User: Which surface of the target does this binder cover? The target is an SseB protein N-terminal domain-containing protein from an unclassified Cellulomonas, possibly just one domain of it.

Target: MAVRLFRRRERIPAWAADIATLGAEATTQLLRRVLVLSPAYLAIDAFEMPGTDASAEPFRAALLEHSPGRQTGILVPVSDQGLVDAFCRFAPYSADAVMGRTGAADLIVQCLDGETVLIEMTDEELQLTGVELTALWRQVP

Starting minibinder: QEIFDEIVLARLRMLAIDFPSYKPLLERFRKFLEEEEEEEEEEDDEDKEEKEKKFEKERKKFYKEFRKQLRDTIKKLKEQ

This is the structural model for those sequences.
């Protein structure tokens, strides 16, 4: 048996909230707060989703224009403030939107199907971002 | 190649440790990725575009199935 005192990646608790309960605007603001952590990548699906609010359509269109012919797995350049804003404004309605650390499995936040937002942040990261785990959030093992 | 392939695979591996119900999807997705890689090594220009379209359609089905199973897991945990 090899000695495995530490994983390469520390166990990070996950928390989930319903986007319908938080609200799309609060979810957008949460995503903006996560940018303080300087995510290594932003990836998003921008294909058409039922129930997307009309106010979000310009942001979906900007993502598609950035990646002609590609509606899934769009990598948003972190240096492009306009596209990062489009990411944050559309993500609450998207099928899938993620901000990740260096490793692909090392996610900070994920939005699913316009229904769920997951965050995987340490206590230090929660403090740096100012994200508050209110009663609307539930820990997921 | 696809960023979400890496994300879904990593998520499935981690979830299958605590939730055995993810093991079938994990194995099916691994097999899909292996089959796609093997087909990409074939030299057949006429069929290549059709095969790529077939793989892309199947990939989207895997992503959707995973997202649904994940949302269902979260919902059950909230009810406890």
């Amino acid at each position: 048996m090899a000695v495995r005192l530490f994983r390469r990646r520390e166990r990070i608790p996950a928390w989930a909230a319903d986007i319908a309960t938080l609200g799309a605007e609060a979810t957008t603001q949460l995503l903006r707060r996560v940018l303080v952590l300087s995510p290594a990548y932003l990836a998003i699906d921008a294909f058409e989703m039922p129930g997307t609010d009309a106010s979000a359509e310009p942001f979906r269109a900007a993502l598609l224009e950035h990646s002609p012919g590609r509606q899934t797995g769009i990598l948003v350049p972190v240096s492009d403030q306009g596209l990062v804003d489009a990411f944050c404004r559309f993500a609450p309605y998207s099928a899938d939107a993620v901000m990740g650390r260096t490793g692909a499995a090392d996610l900070i936040v994920q939005c699913l199907d316009g229904e769920t937002v997951l965050i995987e942040m340490t206590d230090e990261e929660l403090q740096l971002t100012g994200v508050e785990l209110t009663a609307l959030w539930r820990q997921v093992p | 190649q696809e960023i979400f392939d890496e994300i879904v695979l990593a998520r499935l591996r981690m979830l299958a440790i605590d939730f055995p119900s993810y093991k079938p999807l994990l194995e099916r997705f691994r097999k899909f990725l292996e089959e796609e890689e093997e087909e990409e090594e074939e030299e057949d220009d006429e069929d290549k575009e059709e095969k790529e379209k077939k793989f892309e359609k199947e990939r989207k089905k895997f992503y959707k199935e995973f997202r649904k199973q994940l949302r269902d897991t979260i919902k059950k945990l909230k009810e406890q």

Reply: It covers several strands and their neighboring loops. The binder's first helix lies over target Y41, A43, V98 and L107, and its third over L112 and L118, with acidic side chains nearby. All structures and outcomes here come from computation, without experimental confirmation. Each variant is compared with the parent, the best design up to that point.

User: What do the binder replacements E2L and R67K do?

Reply: Predicted binding is weaker. In the binder's opening loop, L2 loses the salt bridge to target R70. On the third helix, K67 keeps arginine's bonds to target D113 and the A95 backbone, but no longer packs against A95 or D96. Either loss could matter.

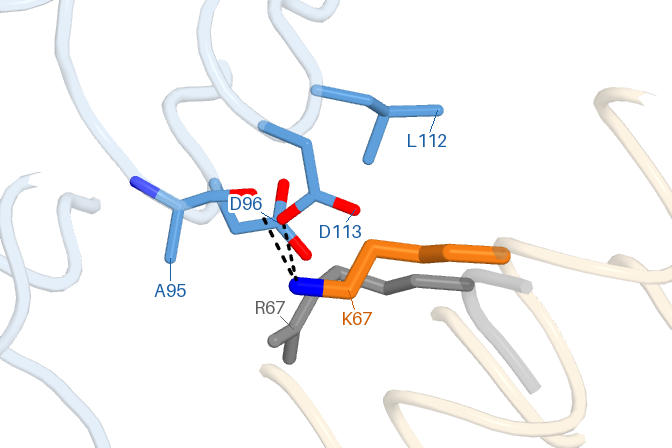
R67K beside target A95, D96, L112 and D113, with the old side chain gray, the new one orange and target residues blue. Throughout, dashed lines are the polar contacts of just the one model drawn; the text counts only contacts that most of the models share.

User: What about R11D, R67M and K78H?

Reply: This variant is expected to be a far weaker binder, with no reliable placement. In the parent, R11 on the first helix pairs with target E120, while R67 and K78 on the third pair with target D113 and D18. Removing these positive charges, and putting an acid near E120, plausibly mismatches the surface.

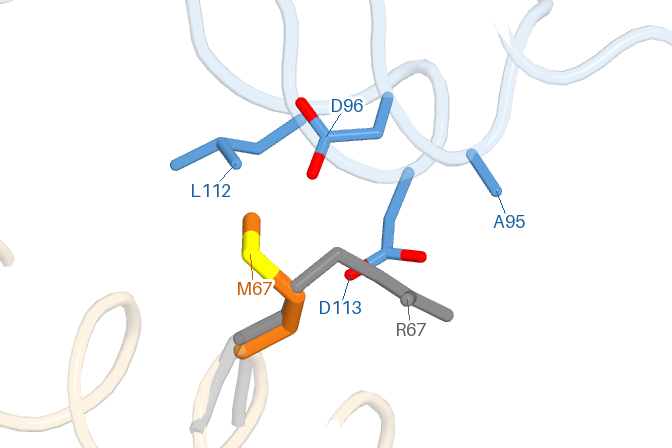
R67M overlaid on the parent's pose, near target A95, D96, L112 and D113.

User: And F4M, E6A and I7V, all on the first helix?

Reply: The predicted effect is strongly negative, and the binding mode is uncertain. The parent's F4 nestles among target A43, I44, D45, G73, D96 and V98, E6 touches A104, and I7 meets Y41 and L107. Smaller side chains may leave this patch underfilled.

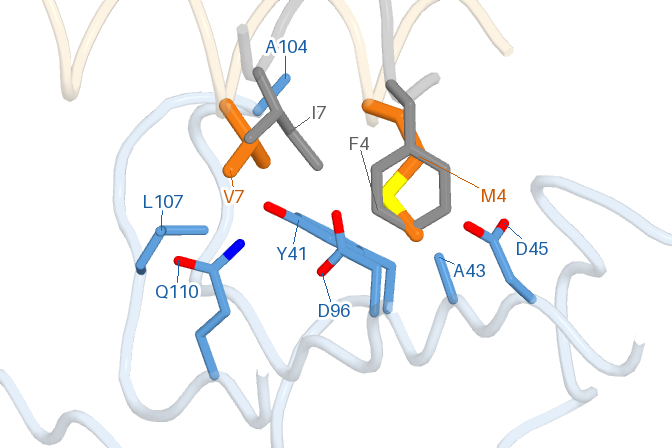
F4M and I7V with target Y41, A43, D96 and L107.

User: How do M14E, D18N and R71K fare?

Reply: The variant is predicted to bind more tightly and becomes the parent. On the first helix, M14 only grazed target R9, whereas E14 rests on A105. Binder N18, previously without a steady partner, touches target V3 and hydrogen-bonds to the R4 backbone. On the third helix, K71 preserves the salt bridges to target D113 and E115. The added contacts may explain the gain, though no replacement is isolated.

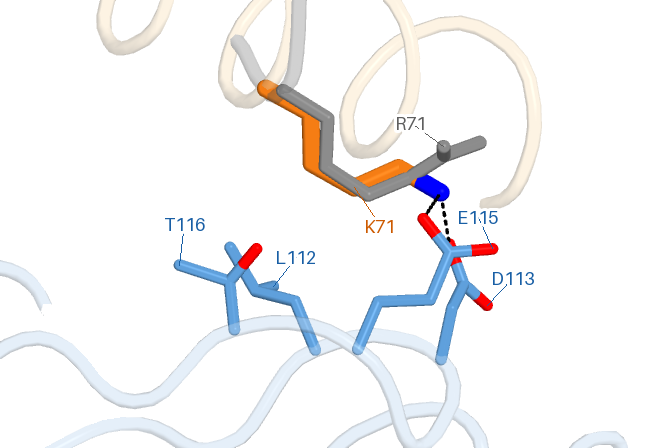
R71K beside target L112, D113, E115 and T116.

User: What happens with F19Y and R67W?

Reply: Predicted binding is much weaker, and the binder shifts. Loop residue 19 goes from brushing target L5 to brushing P141. W67 lies against target D96, Q110 and L112, but gives up arginine's salt bridges to E48 and D113 and its A95 backbone bond. A neutral ring seems ill suited to this acidic site.

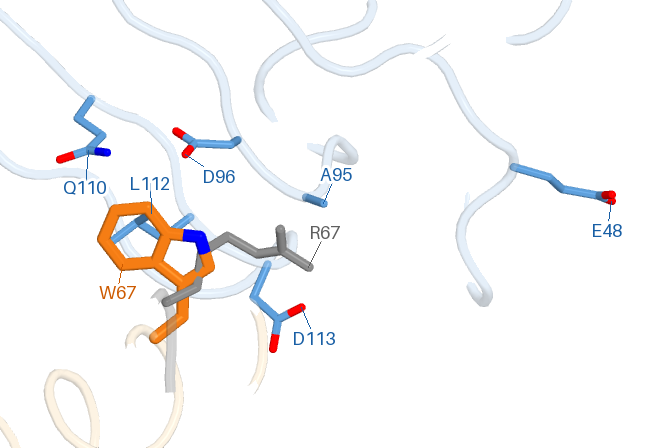
R67W among target E48, A95, D96, Q110, L112 and D113.

User: Suppose we make F4M, E14A and K60R.

Reply: That design is far inferior by the score. M4 still touches target A43, I44 and G73, but misses D45, D96 and V98, suggesting that a flexible chain covers less than the ring. A14 loses target A105. On the third helix, R60 gains packing against target F47 and T72, apparently too little to compensate.

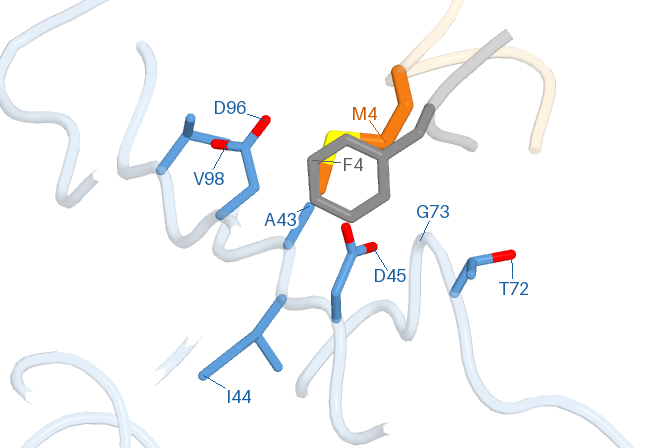
F4M with target A43, I44, D45, G73, D96 and V98.

User: What about F19I with L70Y?

Reply: Predicted binding is about the same, so the parent stays. I19 settles against target P141 instead of skimming L5. On the third helix, Y70 keeps leucine's contact with target L112, adds L118 and hydrogen-bonds to the P141 backbone. Some first-helix packing disappears, perhaps offsetting these gains.

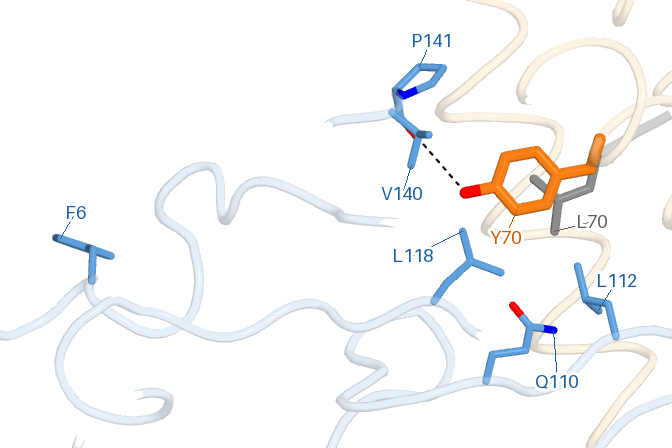
L70Y near target L112, L118 and P141.

User: And F4R with E6D?

Reply: The variant is predicted to bind far more weakly. R4 forms salt bridges with target D45 and D96, but abandons the ring's packing on A43, I44, G73 and V98. Residue 6 hardly reaches target A104 either way. Charge pairing here appears to be a poor substitute for nonpolar coverage.

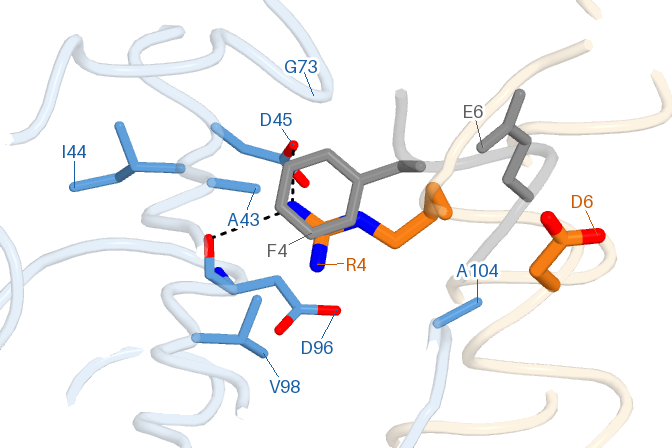
F4R and E6D near target A43, D45, D96, V98 and A104.

User: What comes of I7K, E56F and L70Y?

Reply: A much weaker binder is expected, with no dependable pose. In the parent, I7 lies on target Y41, L70 lies on L112, and third-helix E56 just reaches T72. Since L70Y was tolerated alongside F19I, suspicion falls on the other replacements, particularly the charge placed on a hydrophobic patch.

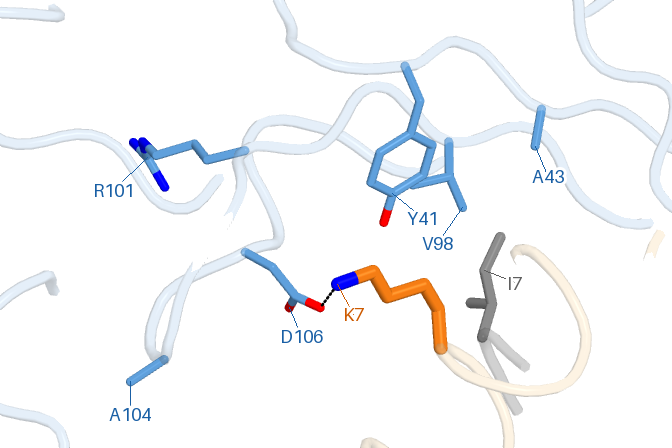
I7K near target Y41, A43 and V98.

User: How about K60L and I74F, both on the third helix?

Reply: The predicted effect is negative. L60 packs against target T72, which lysine scarcely touched. F74 keeps isoleucine's contact with target L118 and adds A16, T116 and V140. The contacts grow, so they do not explain the decline.

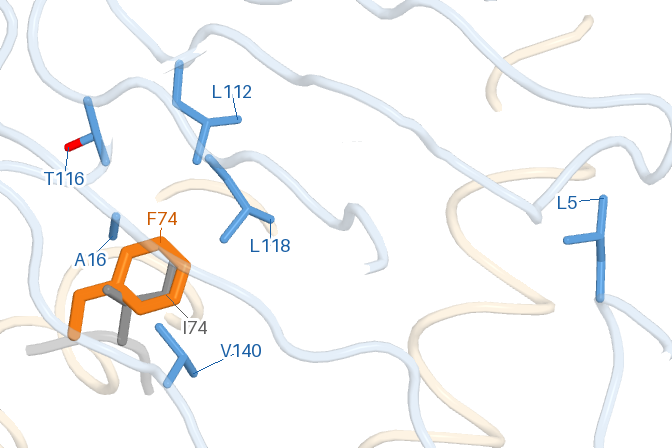
I74F among target A16, T116, L118 and V140.

User: What do R11V and E14M do?

Reply: Predicted binding is far weaker, and no trustworthy complex emerges. The parent's R11 stretches across target A105 and L107 to pair with E120, while E14 touches A105. Valine has neither that reach nor that charge. It is the likelier cause, since methionine occupied position 14 at the start.

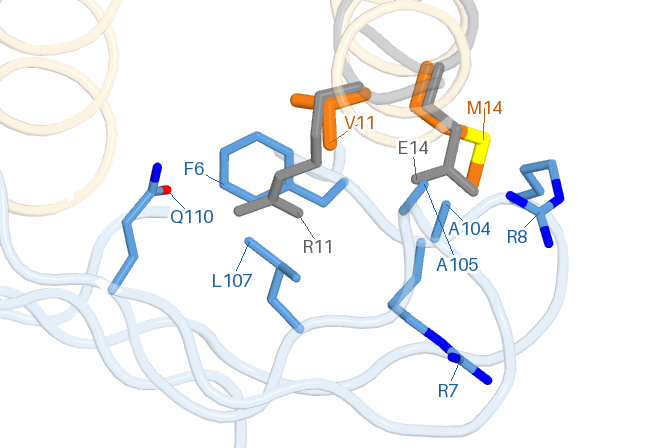
R11V and E14M overlaid on the parent's pose, near target F6, A105 and L107.

User: What if we combine F4Y, R11K and K60H?

Reply: The result is greatly inferior by the score, and its placement is unresolved. Y4 adds a hydroxyl to the ring that sat by target A43 and V98, K11 shortens the partner of target E120, and H60 alters a marginal contact with T72. Even conservative replacements may disturb the fit, but their effects cannot be separated.

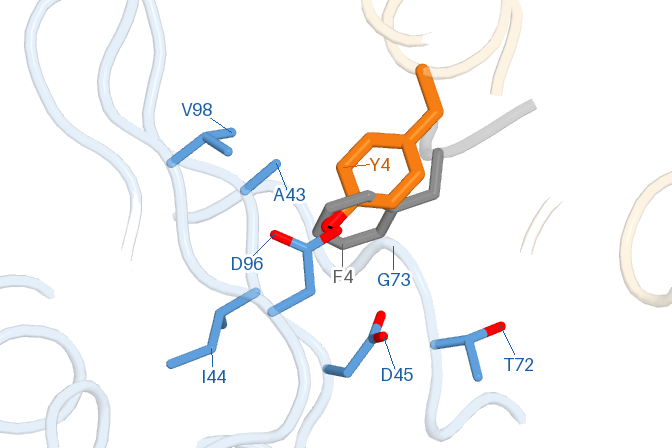
F4Y with target A43, D45, G73, D96 and V98.

User: And R11K with E36D and R67I?

Reply: It is expected to be a much weaker binder. K11 retains target L107 and the E120 salt bridge, but loses A105. Residue 36, on the second helix, has no lasting target contact before or after. I67 touches target D96 and D113 but cannot make arginine's salt bridges or A95 backbone bond, probably a substantial cost.

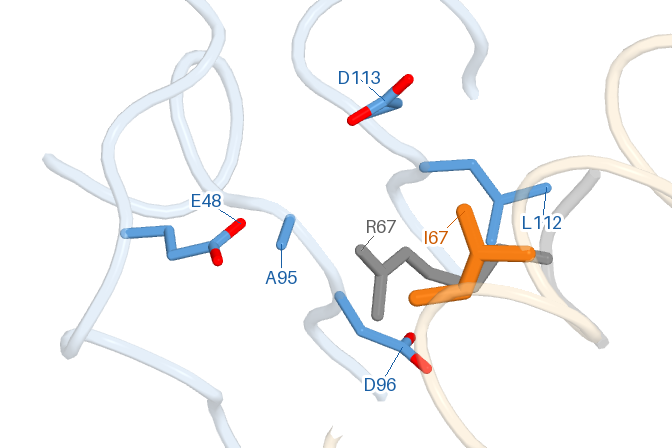
R67I beside target E48, A95, D96 and D113.

User: What about E14Y, Y63S and R67Q?

Reply: The predicted effect is heavily negative, leaving the pose in doubt. In the parent, E14 contacts target A105, third-helix Y63 contacts T72, and R67 pairs with E48 and D113. Serine removes a ring, and glutamine can hydrogen-bond but lacks charge; either could contribute, as could the bulkier Y14.

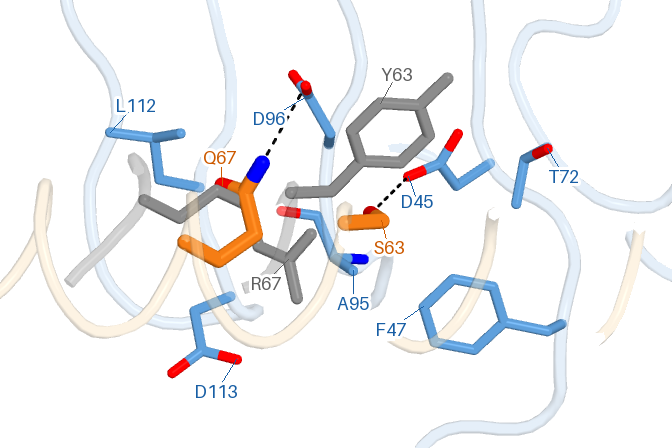
R67Q and Y63S near target T72, A95, D96 and D113.

User: How does E6A with K71M compare?

Reply: This pair is predicted to bind more weakly. Residue 6 remains at the fringe of target A104. M71 packs along target L112, D113, E115 and T116, but lysine's salt bridges to D113 and E115 are gone. That acidic pair seems to prefer a positive partner.

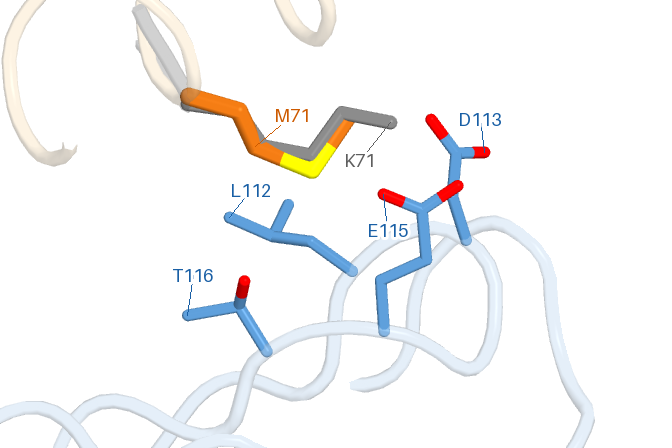
K71M beside target L112, D113, E115 and T116.

User: What happens with A10Y, L15D and K71Y?

Reply: Predicted binding is drastically weaker, without a credible pose. On the parent's first helix, A10 sits against target A104 and A105, and L15 against L5. Tyrosine may crowd the former site, aspartate brings charge to the latter, and Y71 cannot form salt bridges with target D113 and E115.

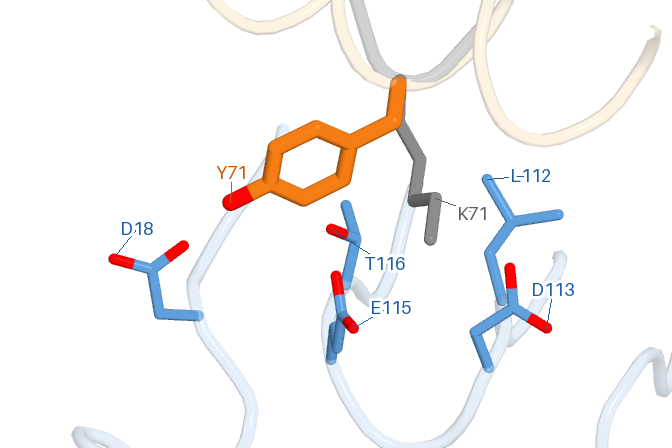
K71Y overlaid on the parent's pose, near target L112, D113 and E115.

User: What about F19H and K78A?

Reply: The variant is expected to be a stronger binder, so both replacements carry forward. Where F19 only skimmed target L5, H19 hydrogen-bonds to the backbone of R4 and L5. A78 keeps target R138 but loses A16 and the salt bridge to target D18. Histidine's polar ring may help secure the target's N-terminal segment, though shedding a positive charge near R138 could also help.

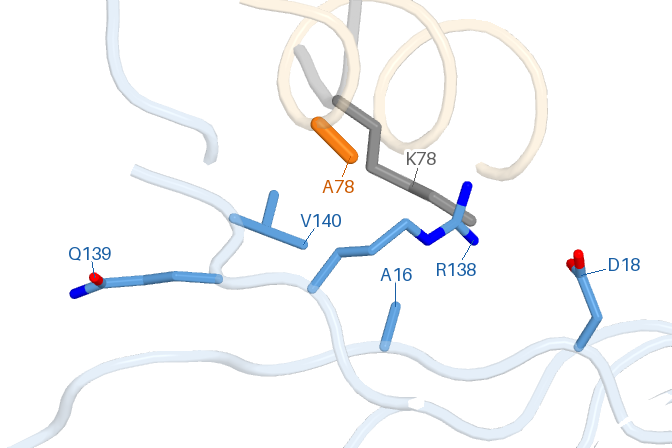
K78A near target A16, D18 and R138.

User: And F4M, R11L and I74L?

Reply: By the score, this is far inferior to the new parent. M4 again misses target D45, D96 and V98. L11 retains packing on target F6, A105 and L107, but loses the E120 salt bridge and a hydrogen bond to the A105 backbone. L74 adds target L5 and V140 to L118, which apparently cannot make up for those losses.

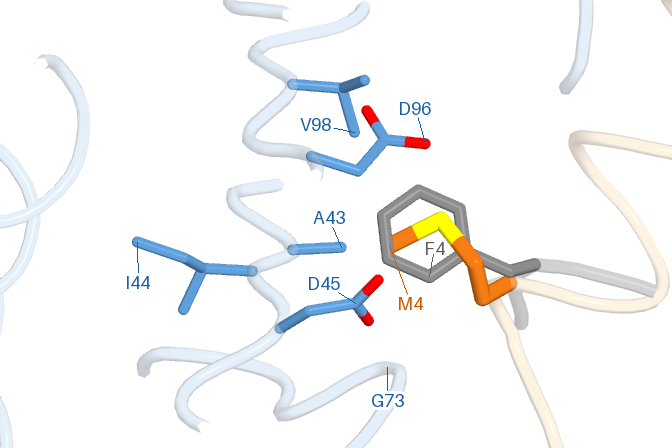
F4M among target A43, I44, D45, G73, D96 and V98.

User: What do F4L, R67Y and K71N do?

Reply: They give much weaker predicted binding. Of the ring's partners, L4 keeps only target G73. Y67 hydrogen-bonds to target D45 and D96, and N71 to E115 and T116, but their predecessors' salt bridges to D113 and E115 vanish. Reduced packing and lost charge probably both matter.

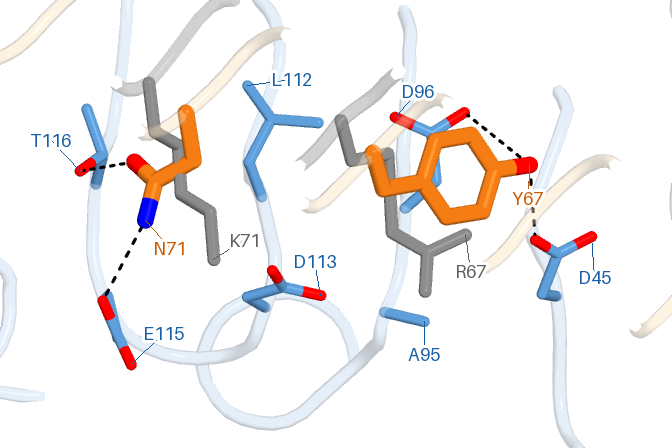
R67Y and K71N near target D45, D96, D113, E115 and T116.

User: Which design is best overall?

Reply: The one carrying M14E, D18N, F19H, R71K and K78A. It is predicted to bind far more tightly than the starting design, with a confidently modelled interface.

Final binder: QEIFDEIVLARLRELAINHPSYKPLLERFRKFLEEEEEEEEEEDDEDKEEKEKKFEKERKKFYKEFRKQLKDTIKKLAEQ

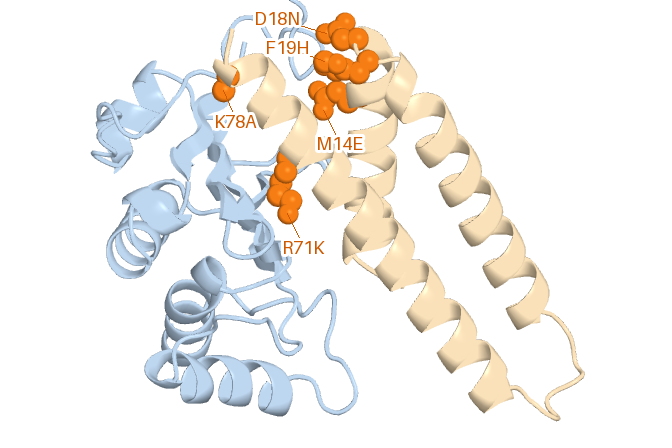
The final complex, with the target pale blue, the binder pale orange and the replaced side chains as orange spheres.

User: So what does this target want from a binder?

Reply: Because replacements came in groups, individual preferences are inferences. On the binder's first helix, the predictions favor phenylalanine at 4 over target A43 and V98, a hydrophobic residue at 7 against Y41, a small one at 10, and arginine at 11 reaching E120. On the third, they favor arginine at 67 for target D113 and the A95 backbone, a positive charge at 71 for D113 and E115, and nonpolar packing at 70 and 74 on L112 and L118.

They also favor engaging the target's N-terminal segment: in the final design, binder E14 pairs with R9, L15 lies on L5 and F6, and H19 bonds to the backbone. Alanine suffices at binder position 78. The predictions argue against replacing F4, neutralizing positions 11, 67 or 71, putting charge on hydrophobic patches, and adding bulk merely to gain contacts.